# Tuning a minibinder against ornithine decarboxylase antizyme

Our target was ornithine decarboxylase antizyme from Pristionchus pacificus.

Target sequence: MSSSIVLSNNNSNSNSMSMIGQSPPCCSDVPNTPASEEMTRMVKNVVASWEWVPLGKDKVGIIIPADQDHRQVHKSRFVDLLEFCDETMKVKEVIAVFGRADLTVAAGFPRTLRYVGFRVVAPENFPPTLDATTHFAMTYVV

Starting binder: QEEEEESEADIFWSLLASKGDKREAKAISKKLGLSKKATKFFRLLFLKGAEAVKKLSKKSKATRKYRRSVLKNIFEKLSQ

The predicted pose of the binder on its target:
Amino acid sequence: MSSSIVLSNNNSNSNSMSMIGQSPPCCSDVPNTPASEEMTRMVKNVVASWEWVPLGKDKVGIIIPADQDHRQVHKSRFVDLLEFCDETMKVKEVIAVFGRADLTVAAGFPRTLRYVGFRVVAPENFPPTLDATTHFAMTYVV
Amino acid sequence: QEEEEESEADIFWSLLASKGDKREAKAISKKLGLSKKATKFFRLLFLKGAEAVKKLSKKSKATRKYRRSVLKNIFEKLSQ
């Protein structure tokens, strides 16, 4: 289960596109708790294509397309998601995760995140389940 | 060893990782038309990050609500 990098493959959105989330299907190790279900709903309410994964006991990752158009992001809902992560999920960090292959150089959502207090995660500081050779990450301390 | 040319994406992320400066913060605040209070929060967020802002703010419910509302405002203005 946790052998999958970057993707949860066993939450309620098992129709995920990426094979990255298709670990030994054991494990639906995102439990069907009310908080986990609400987290999925809140992520999808920001941008329907976004996914989330746990990244350890006090971190969550939000999987964001590298070419995300910042104008399509529901910003008020994203702030509400950050608050939910702090107040209900009790995480300390929310990590925005982007694939390296599709990242554009134009200013966009990563630049917006930098301006509002996200910070780039250096490769040596990646959570163990994220692969820094294929991804970029930014963290927000909630 | 890897002689791979540094991609434009890697260059972009390196720039994002760099420390912001006060001139950049001032220019962005002016471009966004932020109020005086929002400018203070933006500068702290931009120059020092969310953790530093959290450590400097009182942990009251009112302070968290204010911070949340300023963050929403900054986010919305950055999109436009």

Every structure and outcome here was computed, and none was measured at the bench.

## 1. Positions 46 and 78

We began with two swaps in the binder, phenylalanine 46 to isoleucine and leucine 78 to glutamate, which were predicted to impair binding severely. Both original side chains lay against the target's Tyr115, and Leu78 also met its Thr112. The mutant had no reliable placement, perhaps because it took away a ring and put a charge on a greasy surface. We kept the starting design as the baseline.

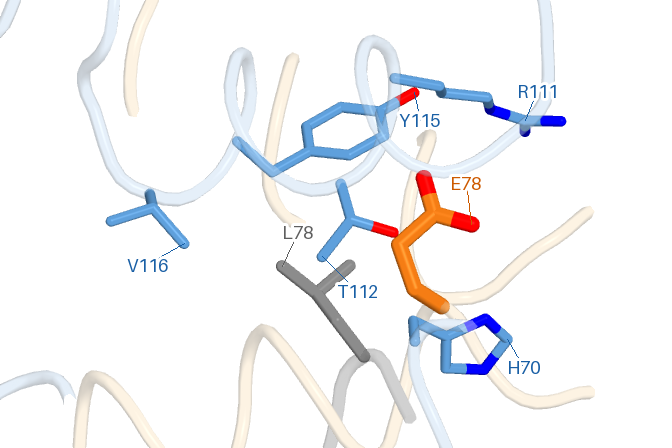
Leucine 78 to glutamate, overlooking target Thr112 and Tyr115, with the old side chain gray, the new one orange and target residues blue. Throughout, dashed lines are the polar contacts of just the one model drawn; a bond that most other predictions lack is treated as absent in the text.

## 2. Position 75

Next came phenylalanine 75 to arginine, and the mutant was predicted to bind far worse. In the binder's fifth helix, Phe75 had nestled among the target's Lys75, Phe78, Val79, Thr112, Leu113 and Val116. Arginine left the docking uncertain, probably because this largely nonpolar pocket could not accommodate its charge.

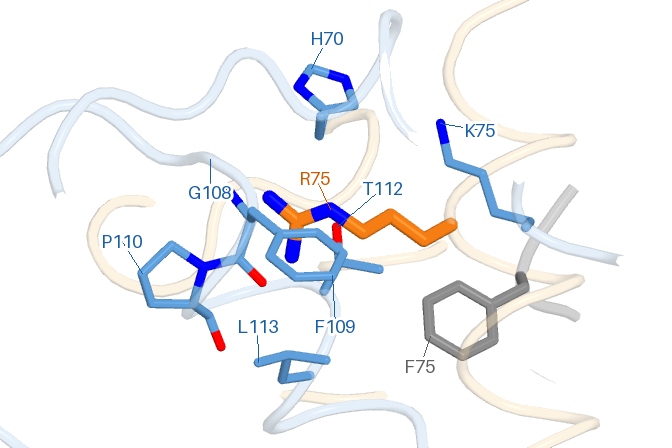
Phenylalanine 75 to arginine, overlaid on the baseline pose near target Lys75, Thr112 and Leu113.

## 3. Position 75

Swapping phenylalanine 75 to methionine was predicted to improve binding, and this mutant became the baseline. Methionine still touched the target's Lys75, Phe78, Thr112 and Val116, though no longer Val79 or Leu113. Notice that it did so with less contact. A flexible, uncharged chain may simply have fitted more comfortably than a rigid ring.

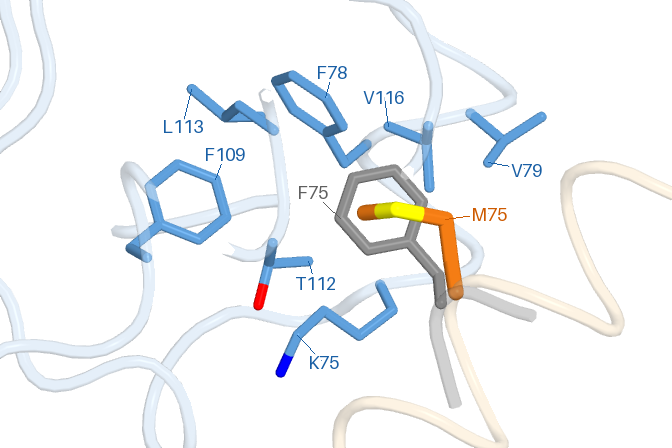
Phenylalanine 75 to methionine among target Lys75, Phe78, Thr112 and Val116.

## 4. Positions 16 and 75

With leucine 16 to proline and methionine 75 to phenylalanine, the binder was predicted to bind worse. In the first helix, Leu16 had covered the target's Pro110, Arg111 and Arg114, hydrogen-bonding to the last through its backbone. Proline, which tends to disrupt helices, held none of this. The restored phenylalanine refilled its pocket but undid the previous gain, so both swaps may have contributed.

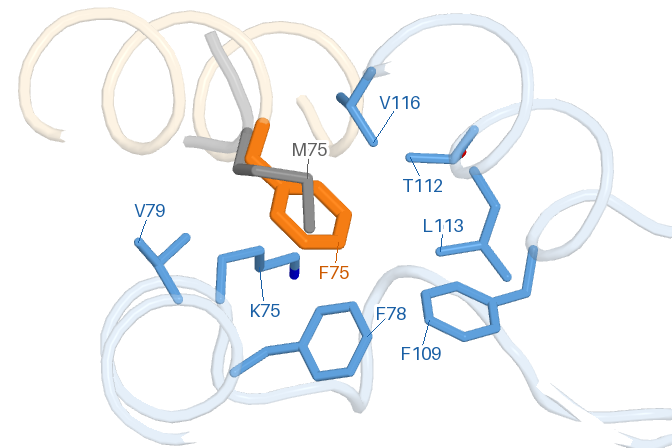
Methionine 75 to phenylalanine beside target Phe78, Phe109, Thr112 and Val116.

## 5. Position 28

A single swap in the second helix, isoleucine 28 to lysine, was predicted to impair binding sharply. Ile28 had rested on the target's Tyr115, and with lysine no convincing complex emerged. A charge was probably hard to bury against that ring.

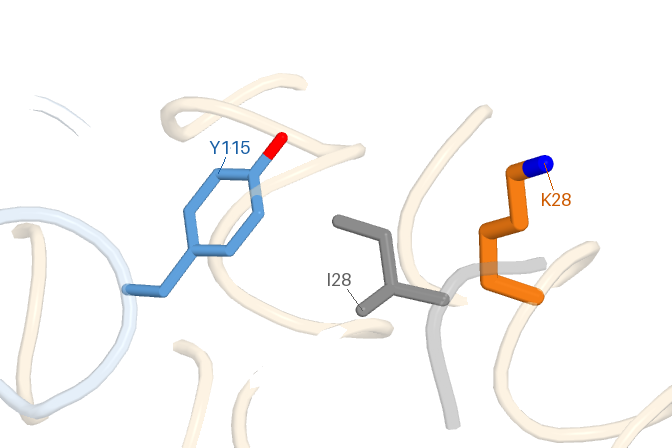
Isoleucine 28 to lysine, superimposed on the baseline pose at target Tyr115.

## 6. Positions 18, 19 and 42

This mutant combined serine 18 to tryptophan, lysine 19 to tyrosine and phenylalanine 42 to lysine, and it was predicted to bind much worse. In the binder's loop, Ser18 had made a backbone hydrogen bond to the target's Arg114, which Lys19 only grazed. Phe42 had leaned on the target's Tyr115. Without a dependable pose, we could not tell a crowded loop from a misplaced charge.

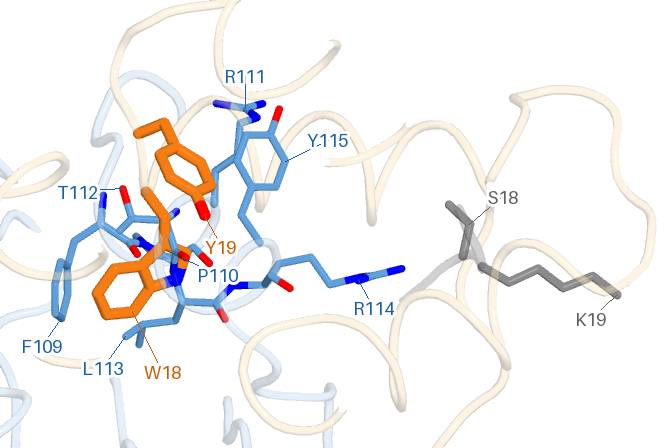
Serine 18 to tryptophan and lysine 19 to tyrosine, overlaid on the baseline pose near target Arg111, Arg114 and Tyr115.

## 7. Positions 42 and 45

Phenylalanine 42 to tyrosine and leucine 45 to proline were together predicted to impair binding greatly. From the third helix, Phe42 had reached the target's Tyr115, and Leu45 its Val116 and Gly117. The mutant found no trustworthy position. Proline may have bent the helix, although the added hydroxyl could also have mattered.

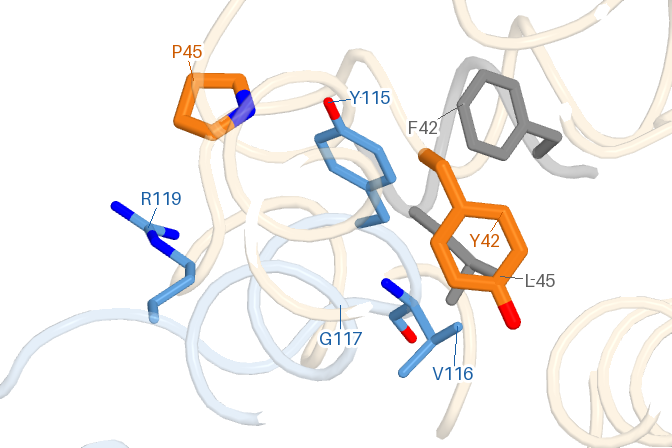
Phenylalanine 42 to tyrosine and leucine 45 to proline, superimposed on the baseline pose by target Tyr115, Val116 and Gly117.

## 8. Positions 50 and 75

When we paired alanine 50 to leucine with methionine 75 to proline, the mutant was predicted to bind far worse. Ala50, in the fourth helix, had sat close enough for a backbone-to-backbone hydrogen bond with the target's Gly117, while touching its Tyr140 and Val141. The new complex was unresolved. Leucine may have been too large, and proline probably strained the fifth helix while underfilling methionine's pocket.

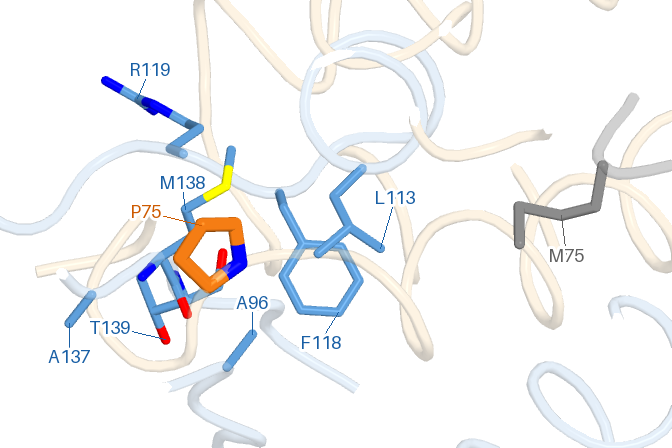
Methionine 75 to proline, overlaid on the baseline pose with target Leu113, Phe118 and Met138 drawn.

## 9. Positions 22, 46 and 72

Lysine 22 to glutamate, phenylalanine 46 to tyrosine and lysine 72 to isoleucine were predicted to improve binding greatly, and all three entered the baseline. Position 22 had no lasting target contact before or after. Tyr46 preserved the packing on the target's Arg114 and Tyr115, and the backbone hydrogen bond to Arg114.

The visible change was at position 72, which gave up a salt bridge to the target's Asp80 and spread from its Val79 onto Lys75 and Ser76. Nonpolar packing may have been worth more there, but no swap was isolated.

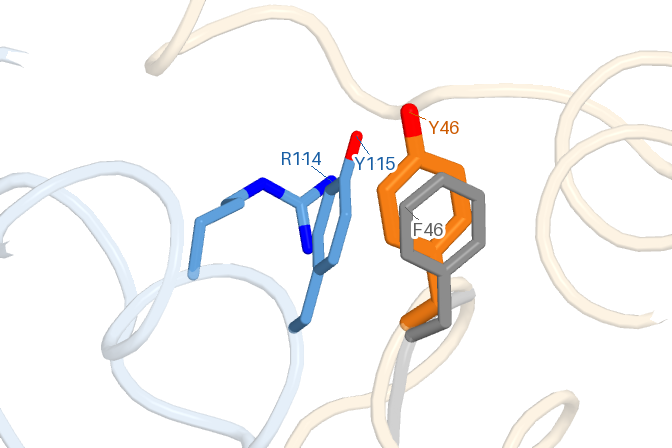
Phenylalanine 46 to tyrosine next to target Arg114 and Tyr115.

## 10. Position 12

Phenylalanine 12 to leucine was predicted to leave binding about the same, so the baseline stood. Phe12 had touched the target's Pro110, and leucine added Leu103, Val105 and Phe136. The binder's Ser7 and Glu8 also gained hydrogen bonds, to target Arg100 and Val105 respectively. But its Trp13 let go of target Phe98, Leu103 and Pro110, so gains and losses apparently cancelled.

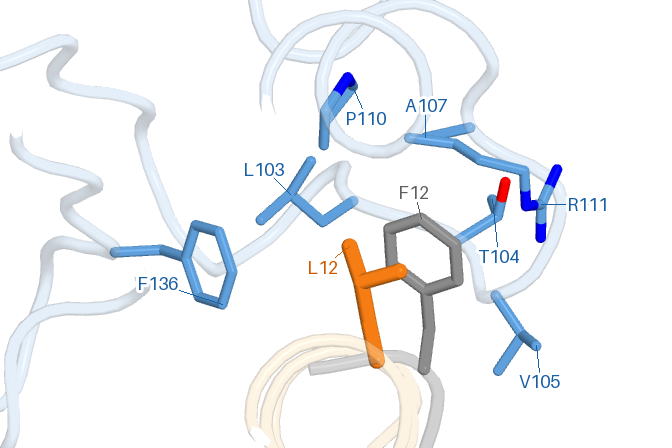
Phenylalanine 12 to leucine among target Leu103, Val105, Pro110 and Phe136.

## 11. Positions 8, 28 and 72

A mutant carrying glutamate 8 to lysine, isoleucine 28 to phenylalanine and isoleucine 72 to glutamate was predicted to bind much worse. Position 8, previously free, just brushed the target's Val105, and Phe28 still met its Tyr115. Glu72 kept target Ser76 and Val79 but lost Lys75. Such modest changes hardly explained so large a drop, though repulsion between Glu72 and the target's Asp80 was one possibility.

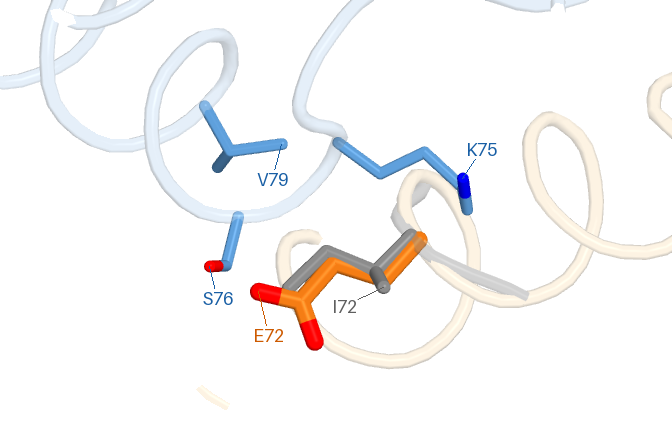
Isoleucine 72 to glutamate facing target Lys75, Ser76 and Val79.

## 12. Position 20

Here the swap was glycine 20 to asparagine, predicted to impair binding heavily. This loop glycine had only skimmed the target's Arg114. Asparagine hydrogen-bonded to it, and the binder's Glu24 and Tyr46 made new polar links there too. Meanwhile, the binder's Trp13 lost target Phe98, Pro110 and Met138. The loop may have needed glycine's flexibility to seat the first helix, and extra hydrogen bonds did not compensate.

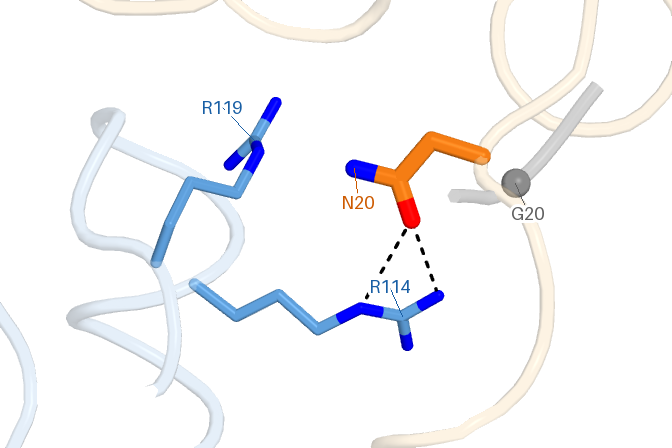
Glycine 20 to asparagine near target Arg114 and Arg119.

## 13. Positions 16, 54 and 68

Leucine 16 to phenylalanine, lysine 54 to tyrosine and arginine 68 to phenylalanine gave a mutant predicted to bind far worse. Leu16 had fitted against the target's Pro110 and Arg114, Lys54 had hydrogen-bonded to its terminal Val142, and Arg68 had formed salt bridges with its Asp80 and Glu83. No credible pose remained. Bulky rings may have crowded these sites, and phenylalanine could not pair with those acids.

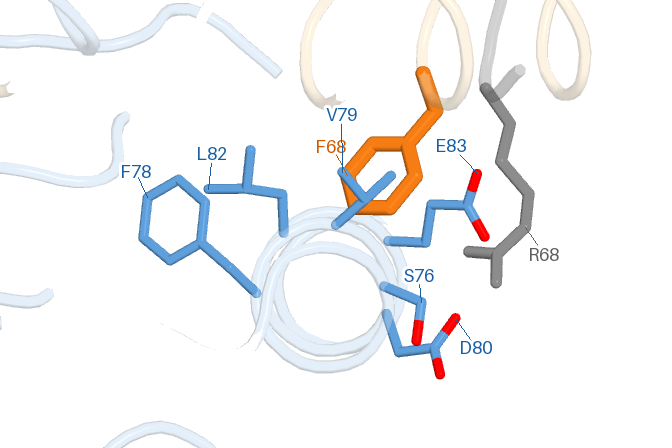
Arginine 68 to phenylalanine, superimposed on the baseline pose by target Val79, Asp80 and Glu83.

## 14. Positions 8 and 9

We then tried glutamate 8 to alanine with alanine 9 to glutamate, a pair predicted to impair binding. Position 8 stayed clear of the target. Position 9 left the target's Leu103 and Phe136 for a salt bridge with its Arg100, which the binder's Asp10 released. Binder Phe12 and Trp13 lost some packing too. In effect, one salt bridge seemed to replace another at the cost of nonpolar contact.

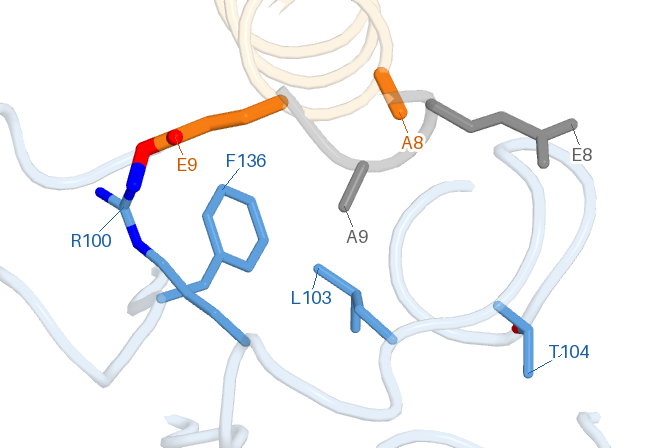
Glutamate 8 to alanine and alanine 9 to glutamate beside target Arg100, Leu103 and Phe136.

## 15. Positions 12 and 54

Combining phenylalanine 12 to leucine with lysine 54 to glutamine was predicted to improve binding, and both were carried into the baseline. Leu12 again spread across the target's Leu103, Val105, Pro110 and Phe136, with the same shifts in its neighbors. Since that swap alone had been neutral, Gln54 apparently made the difference, at least alongside Leu12. The contacts did not say why: like lysine, it touched the target's Val142 and hydrogen-bonded to its backbone.

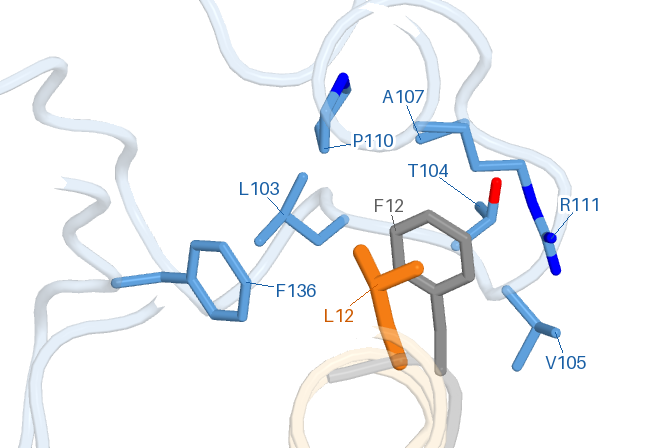
Phenylalanine 12 to leucine with target Leu103, Val105, Pro110 and Phe136 around it.

## 16. Position 28

On the new baseline, isoleucine 28 to lysine was once more predicted to bind far worse. Replacing the nonpolar contact with the target's Tyr115 again left no reliable docking, reinforcing the inference that this position did not tolerate a positive charge.

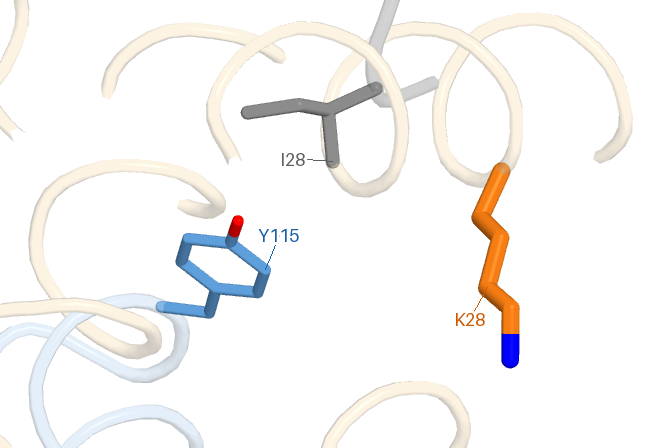
Isoleucine 28 to lysine, overlaid on the baseline pose beside target Tyr115.

## 17. Positions 8, 16 and 78

Glutamate 8 to serine, leucine 16 to isoleucine and leucine 78 to serine were predicted to impair binding severely. The binder shifted on the target. Position 8 lost the target's Thr104 and Val105, and position 16 lost its whole site, including Pro110, Arg114, Val120 and Met138. Ser78 kept target Thr112 but not Tyr115 or His70. Shorter or differently branched side chains may have loosened both ends of the interface.

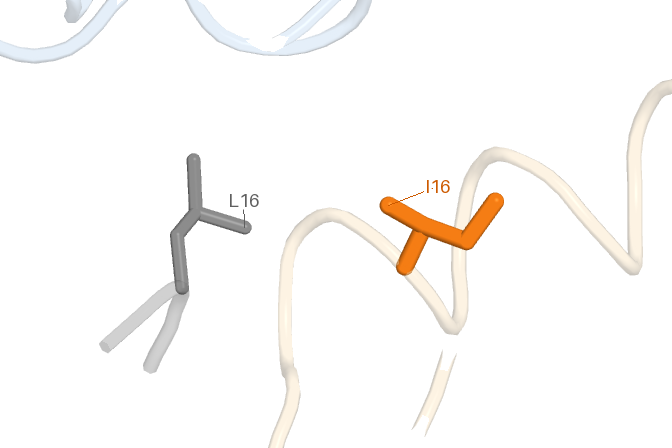
Leucine 16 to isoleucine, with the old binder superimposed on the new pose and no target residue near enough to draw.

## 18. Positions 8, 15 and 64

With glutamate 8 to aspartate, leucine 15 to glutamate and arginine 64 to lysine, binding was predicted to stay essentially unchanged, and we kept the baseline. Asp8 held the same contacts with the target's Thr104 and Val105, and Lys64 retained the salt bridge to its Glu87. Position 15, formerly just grazing target Val105, paired with its Arg111. Small packing losses at the binder's Leu12 and Arg68 may have offset that.

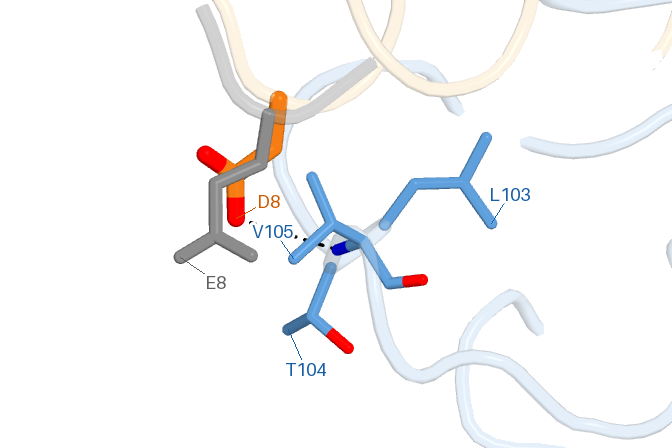
Glutamate 8 to aspartate alongside target Leu103, Thr104 and Val105.

## 19. Positions 47 and 50

The mutant with leucine 47 to histidine and alanine 50 to methionine was predicted to bind much worse. Both positions had made backbone hydrogen bonds, Leu47 to the target's Arg119 and Ala50 to its Gly117. The mutant could not be placed with confidence. Enlarging Ala50 had now twice accompanied such a result, suggesting a tight space, though never as a lone swap.

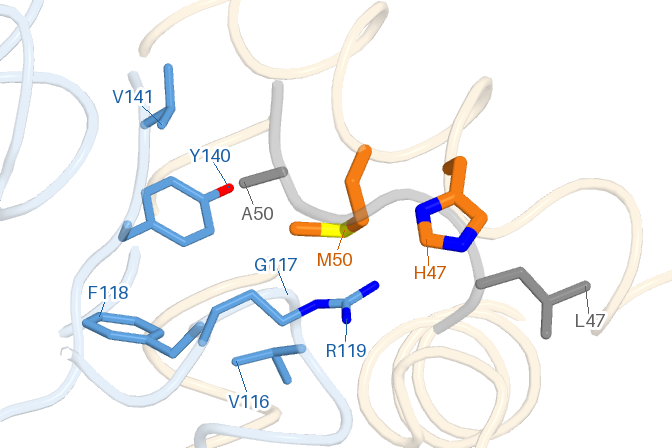
Leucine 47 to histidine and alanine 50 to methionine, superimposed on the baseline pose near target Gly117, Arg119 and Tyr140.

## What the predictions favor

The best design was mutant 15, predicted to bind far better than the start. It had gained Leu12, Glu22, Tyr46, Gln54, Ile72 and Met75.

Final binder: QEEEEESEADILWSLLASKGDEREAKAISKKLGLSKKATKFFRLLYLKGAEAVQKLSKKSKATRKYRRSVLINIMEKLSQ

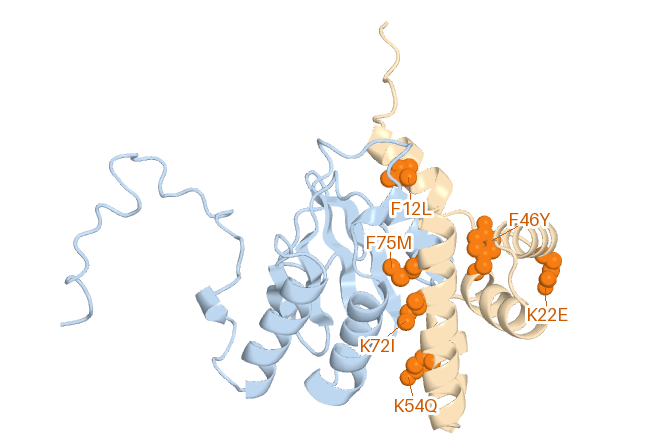
The final complex, with the target pale blue, the binder pale orange and side chains that differ from the start as orange spheres.

So what did this target want? The predictions favored a nonpolar cover for its Tyr115, supplied by the binder's Ile28, Phe42, Tyr46 and Leu78. In the pocket by target Phe78 and Thr112, they preferred methionine at binder position 75, with Ile72 nearby. The binder's Ala9, Leu12, Trp13 and Leu16 covered the patch around target Leu103, Pro110, Val120 and Phe136.

They also favored keeping binder Gly20 and probably a small Ala50, where the backbones approached closely. Polar side chains suited the edges: binder Asp10 at target Arg100, Gln54 at Val142, and Arg64 and Arg68 at Glu87 and Asp80.

The clearest things to avoid were a positive charge at binder position 28 or 75 and asparagine at 20. Helical prolines, replacements for Leu16 or Leu78, and extra bulk at 50 also fared poorly, though always alongside other swaps. And a new salt bridge or hydrogen bond brought no predicted gain by itself when nonpolar packing was given up for it.